# Designing a minibinder for an Actinoplanes acyl carrier protein

The target is an acyl carrier protein from Actinoplanes.

Target sequence: MTVPDTSQLLDDIRVALAEVMGDEVLLAVEITEDTRFDDDLALESIEFVALGEYLREKYGDRVDFARFIAGMELDEIMSLTVGRLVQYIAGTLATV

Starting binder sequence: DDDDEEFDELVELFLKFADDILEIVLEELKDDENREELKREFEEVKAQFKSEVDEIREGRGRRSYRRRRRRLRRLARKYFREFMKLFVEFRARA

In silico complex, binder last:
Amino acid sequence: MTVPDTSQLLDDIRVALAEVMGDEVLLAVEITEDTRFDDDLALESIEFVALGEYLREKYGDRVDFARFIAGMELDEIMSLTVGRLVQYIAGTLATV
Amino acid sequence: DDDDEEFDELVELFLKFADDILEIVLEELKDDENREELKREFEEVKAQFKSEVDEIREGRGRRSYRRRRRRLRRLARKYFREFMKLFVEFRARA
Repeated sequence: MTVPDTSQLLDDIRVALAEVMGDEVLLAVEITEDTRFDDDLALESIEFVALGEYLREKYGDRVDFARFIAGMELDEIMSLTVGRLVQYIAGTLATV
Repeated sequence: DDDDEEFDELVELFLKFADDILEIVLEELKDDENREELKREFEEVKAQFKSEVDEIREGRGRRSYRRRRRRLRRLARKYFREFMKLFVEFRARA
């Protein structure tokens, strides 16, 4: 299985966020690895869960947002960035 | 109608997410008493969430979908934090 590079993963997440939040998000916010889901995107819990389902359908059941956040402290979750999600997906897909 | 279906789908997706995290945390707990206590407390929090969701649903005839959706978002934020506090507490016992 070929693991998408960071640039491709970031593009995939931009598309996923547009699907979940509406296309306007891509016009309003430049989405980079430093972009914070809460502070920068105002992503609510419901939308975060929907993002997870979209990405699970795209990359398969190994990409699992429940596992992604289950080990995090509350402050880590509240300050979560797009870059950390990119690293999770890349690490998950690289593991055979 | 489509708005009611969307509302219900979001609720079910949120609950499935909480259930999935519960199963992961339960796998980490080795003590049967801690696992049973977590299950009980989780079901109490989930029941409270469902009760408040039902209150939102009771407003369907009197309130716009946009208002009900905004209330659901705030409720989900509140209960996501409650679930994660519970999970962190029990993971510390692992």

All structures and binding changes here are computed predictions, not laboratory measurements.

## L10W + L13G + R73Y + R91I

Q: Would L10W + L13G + R73Y + R91I tighten or loosen the starting binder's grip on the target?

A: Loosen it greatly, the prediction says. Originally, binder L10 rests against target I46, and L13 against target V49, A50 and E53. Binder R73 forms a salt bridge with target E47, while R91 hydrogen-bonds to the target's G71 backbone. The candidate cannot be placed reliably, so its contacts are unknown and no single substitution can be blamed. The starting design remains the incumbent.

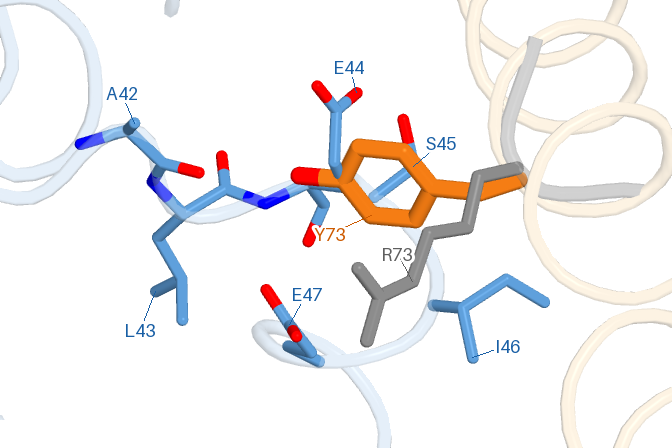
R73Y near target E44, I46 and E47, overlaid on the earlier pose, with the old side chain gray, the new one orange and target residues blue. Each close-up shows one of several predicted models, with close polar atoms joined by dashes; some don't hold up in repeat predictions, and the text doesn't count them.

## V88I

Q: If the V88I candidate were built, would it outbind the incumbent?

A: Most likely, yes, according to the model. In the binder's third helix, V88 only grazes target M72 and E73. The longer isoleucine settles against target E73 and L74, and that added nonpolar contact may explain the gain. V88I is carried forward.

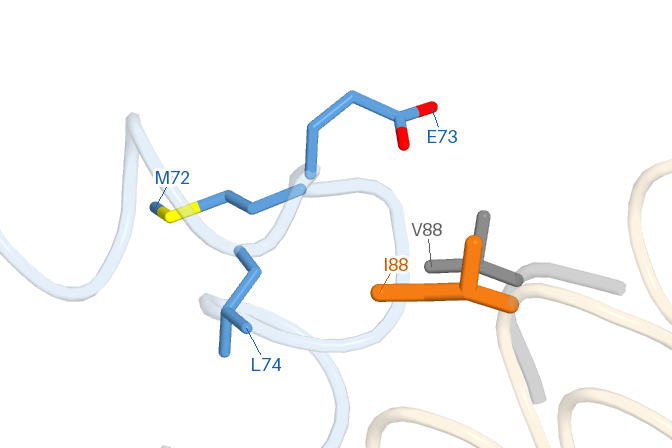
V88I beside target M72, E73 and L74.

## D20L + I21L + R81S + R91H

Q: Does D20L + I21L + R81S + R91H push affinity up or down?

A: Sharply down, as predicted. In the incumbent, binder I21 nestles against target A66, I69 and A70. Binder R91 hydrogen-bonds to the target backbone from A70 to M72 and pairs with target E73. Binder D20 sits near the similarly charged target D64, and R81 has no lasting contact. With no dependable pose for the candidate, the cause stays unresolved. The incumbent stays.

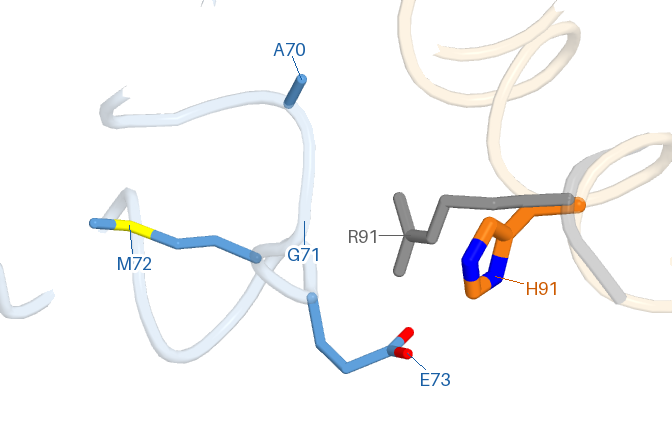
R91H, overlaid on the earlier pose, near target A70, G71, M72 and E73.

## F80V

Q: Would F80V be a step backward for this binder?

A: No, predicted binding more or less stands still. Binder F80 lies against target S45, I69 and I77, whereas the small valine merely brushes target S45 and M78. The binder also loses its R73 and R77 salt bridges and the hydrogen bond from A76 to target S45, while its R69 gains a salt bridge to target E44. The contacts do not explain why this costs so little. F80 is retained.

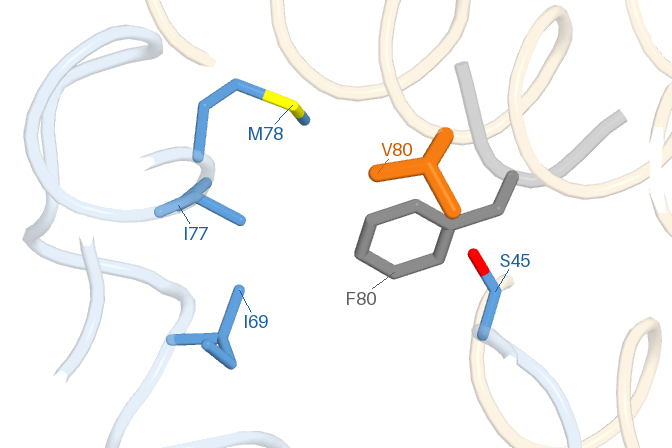
F80V among target S45, I69, I77 and M78.

## R81P

Q: Would R81P tighten or loosen the grip?

A: Tighten it, in the model. Neither arginine nor proline at this third-helix position keeps hold of the target, so contacts offer no explanation. Proline usually strains or bends a helix, and an indirect effect on the binder's shape is conceivable. R81P joins V88I in the incumbent.

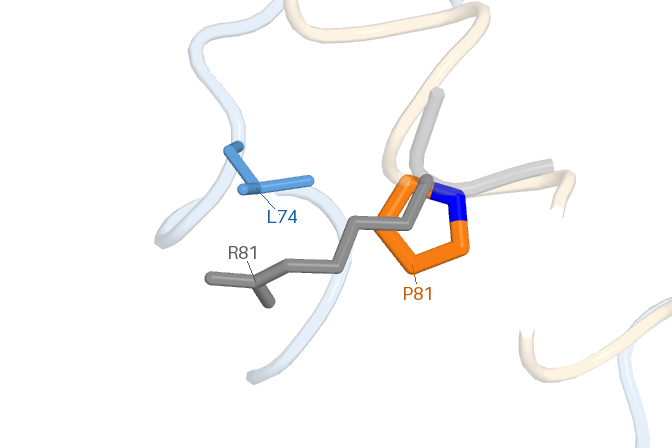
R81P with target L74.

## A76H

Q: Assuming A76H were built, would it bind better than the incumbent?

A: Probably not; they are predicted to be even. Like alanine, histidine at binder position 76 touches target I46 and keeps a backbone hydrogen bond with target S45, an interaction that needs no particular side chain. Binder L13 gains contact with I46, but R73 loses its salt bridge to target E47 and R91 its bond to target G71. A76H is not kept.

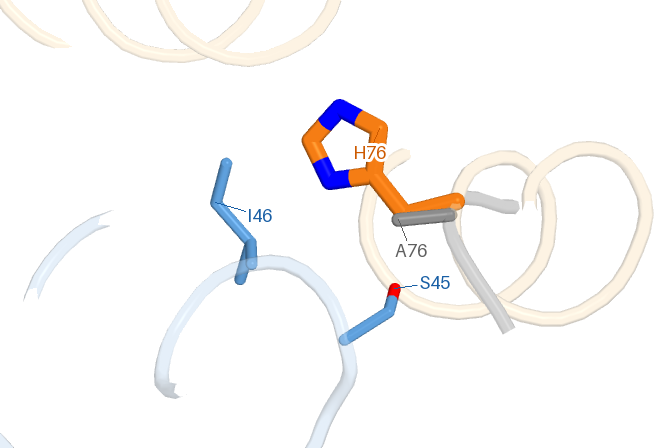
A76H next to target S45 and I46.

## L10A + D20E + A76I + R77D

Q: Which way does L10A + D20E + A76I + R77D move affinity?

A: Up, by the prediction. Binder I76 lies against target S45 and I46, though alanine's backbone hydrogen bond is gone. Binder position 77 trades a salt bridge with target E44 for aspartate's hydrogen bonds to S45, including its backbone, and binder R73 picks up the E44 pairing. Binder A10 meets I46 more fully than leucine did, and L13 now reaches it too.

Where binder D20 only skimmed target A66, the longer E20 forms a salt bridge with target R56, despite lying near the target's acidic E53 and D64. A closer fit around S45 and I46 may drive the gain, but no substitution is tested alone. All four enter the incumbent.

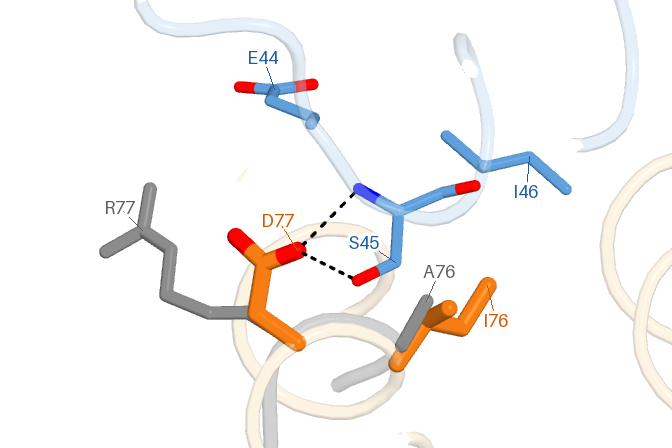
A76I + R77D beside target E44, S45 and I46.

## M84L

Q: Is M84L a step backward?

A: No, the model has it staying level. Binder M84 contacts target I69 and I77, while leucine keeps I77 and exchanges I69 for target L74. Either hydrophobic side chain seems to suit this nonpolar patch. M84 stays.

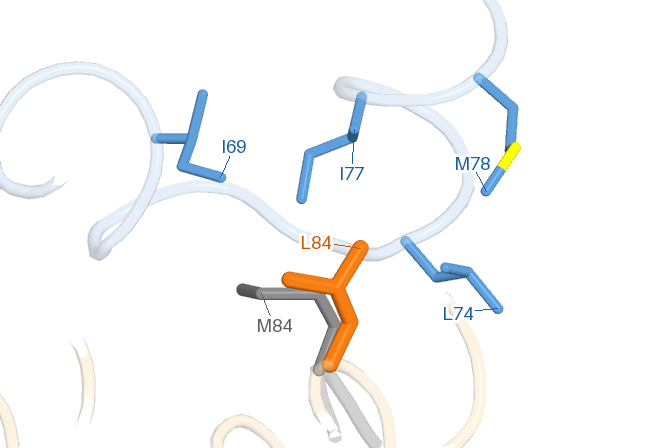
M84L among target I69, L74, I77 and M78.

## I88V

Q: Would I88V tighten or loosen the binder's hold?

A: Neither, the prediction suggests. Valine keeps contact with target E73 but lets go of L74, while binder R91 regains its hydrogen bond to the target's G71 backbone. Since this reverses an earlier gain at no clear cost, isoleucine's advantage appears to depend on the rest of the binder. I88 remains.

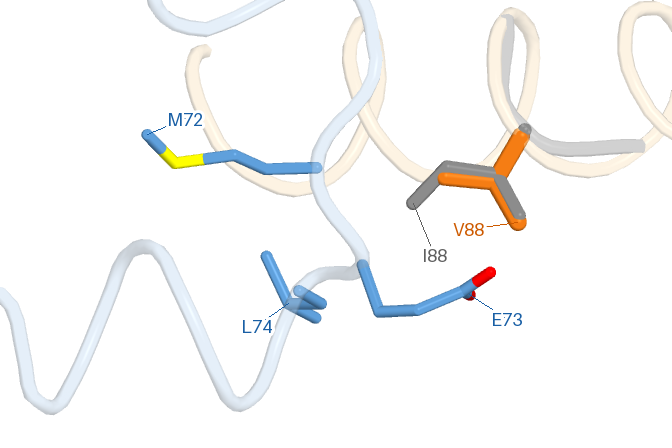
I88V beside target M72, E73 and L74.

## F17V + I21V + E27D + F80M

Q: Would a binder with F17V + I21V + E27D + F80M beat the incumbent?

A: Probably not; its predicted binding falls far short. In the binder's first helix, F17 spans target V49, F65, A66 and I69, but valine reaches only V49. Binder V21 keeps isoleucine's partners, the shorter D27 loses the salt bridge to target R67, and M80 retains target S45 without I69 or I77.

Uncovering so much hydrophobic surface is a plausible cause. Because shrinking F80 alone was tolerated earlier, F17V is a leading suspect, though it is not isolated. The incumbent is unchanged.

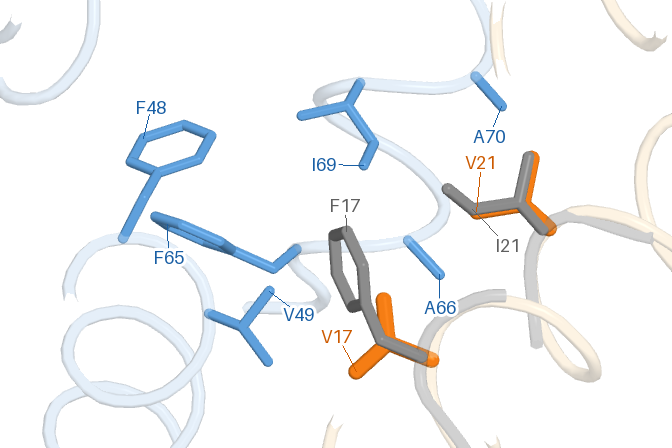
F17V + I21V facing target V49, F65, A66, I69 and A70.

## R91F

Q: Does R91F raise or lower affinity?

A: Neither, the model suggests. Binder R91 hydrogen-bonds to the backbone of target A70 and M72 and forms a salt bridge with target E73. Phenylalanine can do neither and keeps only the contact with target G71. Binder I21 also slips off target A70, and F80 off target I69. The arginine's polar links apparently contribute little, but the incumbent keeps it.

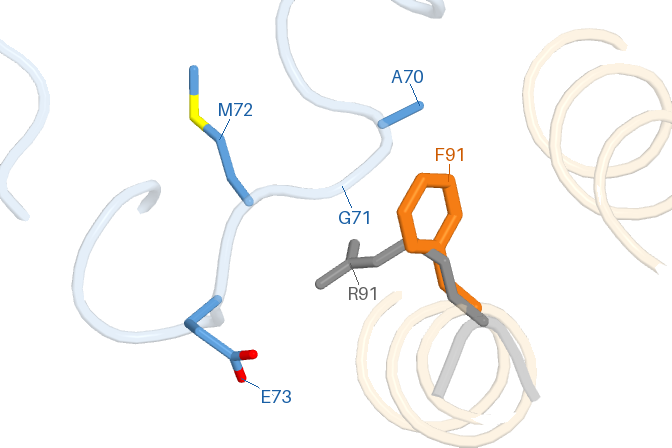
R91F against the target stretch from A70 to E73.

## E20Y + R73K + P81W + K85V

Q: Would E20Y + R73K + P81W + K85V set the binder back?

A: Yes, predicted binding worsens. Binder Y20 touches target A66 but gives up the salt bridge to target R56. Binder K73 still pairs with target E44, yet loses arginine's hold on I46 and E47, and binder I76 leaves target S45. Binder W81 spreads across target L74, I77 and M78, where proline only grazed L74, and V85 contacts L74 as lysine did.

The added hydrophobic contact may fail to offset the losses around target S45 and R56, though the effects cannot be separated. None of these substitutions is kept.

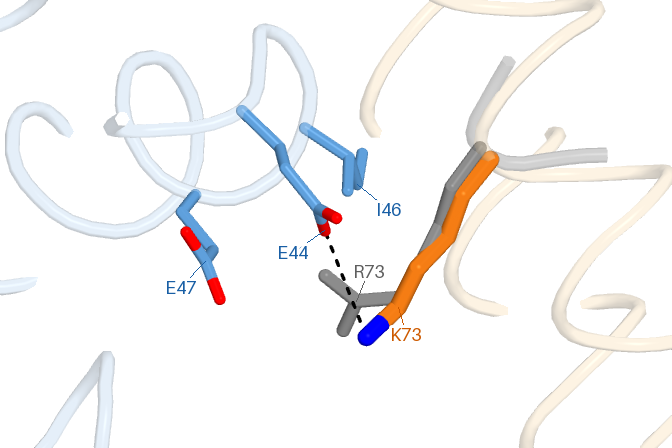
R73K near target E44, I46 and E47.

## R91K

Q: Would R91K strengthen or weaken the grip?

A: Neither is expected. Lysine preserves the positive charge at binder position 91, but retains only the hydrogen bond to the target's A70 backbone. As with phenylalanine, losing the links to target M72 and E73 seems to matter little. R91 stays.

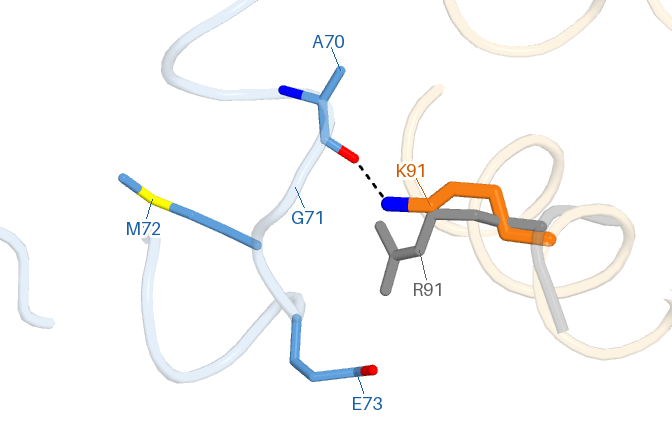
R91K near target A70, G71, M72 and E73.

## L13F + R73F + D77S + I88K

Q: If built, would L13F + R73F + D77S + I88K outbind the incumbent?

A: Probably not; the model puts it far behind. In the incumbent, binder L13 fits against target I46, V49, A50 and E53. Binder R73 pairs with target E44 and E47, D77 hydrogen-bonds to target S45, and I88 rests on target E73 and L74.

The candidate has no trustworthy placement. Phenylalanine cannot form salt bridges at 73 and might crowd the target at 13, but these explanations are untested. The incumbent stands.

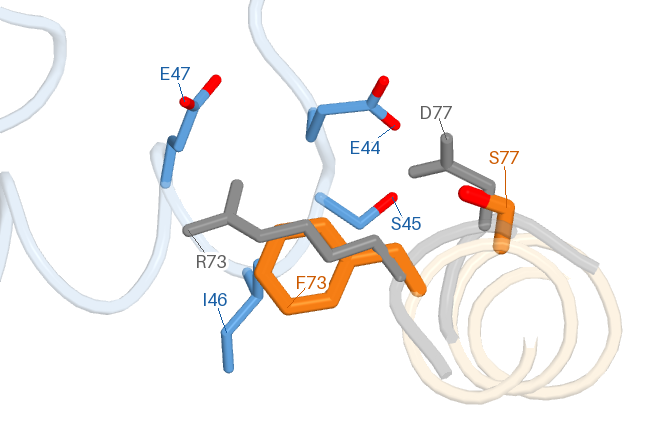
R73F + D77S, overlaid on the earlier pose, near target E44, S45, I46 and E47.

## E27P

Q: Does E27P shift affinity up or down?

A: In neither direction, by the prediction. Binder E27, in the first helix, forms a salt bridge with target R67, while proline makes no persistent contact. That pairing appears dispensable, which also makes E27D a less likely cause of the earlier large drop. E27 is retained.

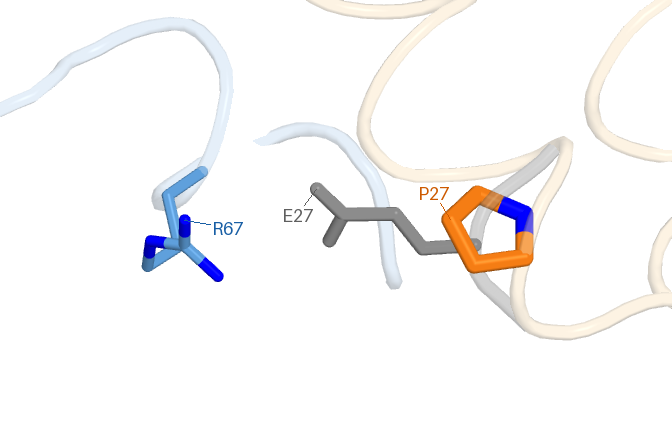
E27P with target R67.

## R91A

Q: Would R91A be a step backward?

A: No, modelled binding holds about steady. Alanine at binder position 91 gives up all of arginine's contacts with the target loop from G71 to E73 and the adjoining A70. Together with the phenylalanine and lysine results, this suggests that a well-connected residue can still be dispensable. The incumbent stays.

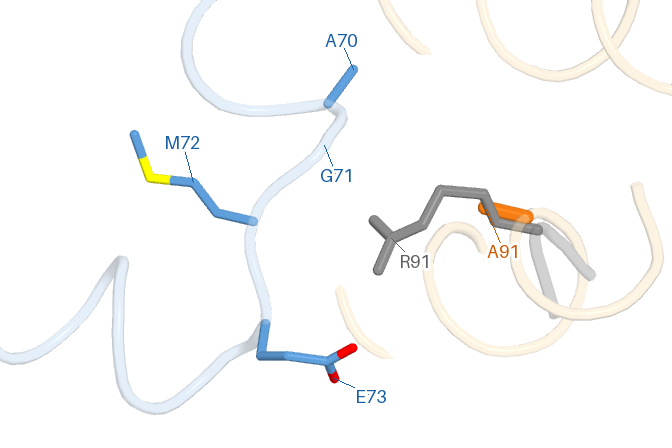
R91A opposite target A70, G71, M72 and E73.

## What the predictions favor

The best design carries L10A + D20E + A76I + R77D + R81P + V88I and is predicted to bind far better than the start, with a confidently modelled interface.

Final binder sequence: DDDDEEFDEAVELFLKFADEILEIVLEELKDDENREELKREFEEVKAQFKSEVDEIREGRGRRSYRRRRRRLRRLIDKYFPEFMKLFIEFRARA

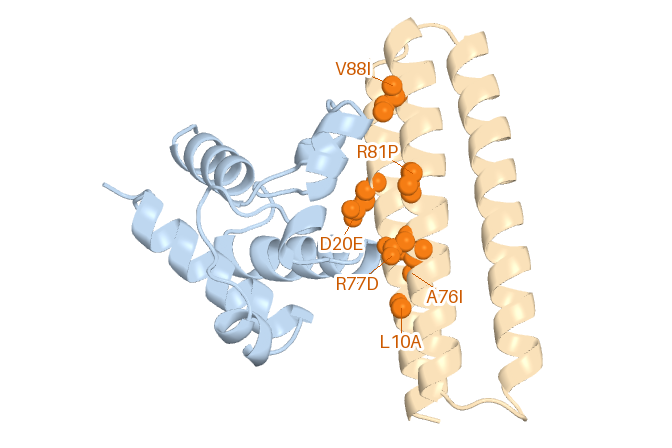
The final complex, with the target pale blue, the binder pale orange and side chains that differ from the start as orange spheres.

The predictions favor hydrophobic coverage from the binder's first helix. L13, aromatic F17, I21 and I24 cover the target surface formed by I46, V49, A50, F65, A66, I69 and A70. From the third helix, F80, M84 and I88 extend that coverage to target L74 and I77, although each tolerates a nonpolar replacement on its own.

Around target E44 to E47, the favored binder combination is a small A10, arginine at 73 for the acidic side chains, nonpolar I76, and D77 to hydrogen-bond with S45. Binder E20 complements target R56. These preferences rest on grouped substitutions, whereas P81 helps alone for reasons the contacts leave open.

Binder positions 27 and 91 look permissive. The predictions discourage combinations that shrink several hydrophobic side chains together or replace L13, F17, I21 or R73: every such candidate has weaker predicted binding, although none isolates the residue responsible.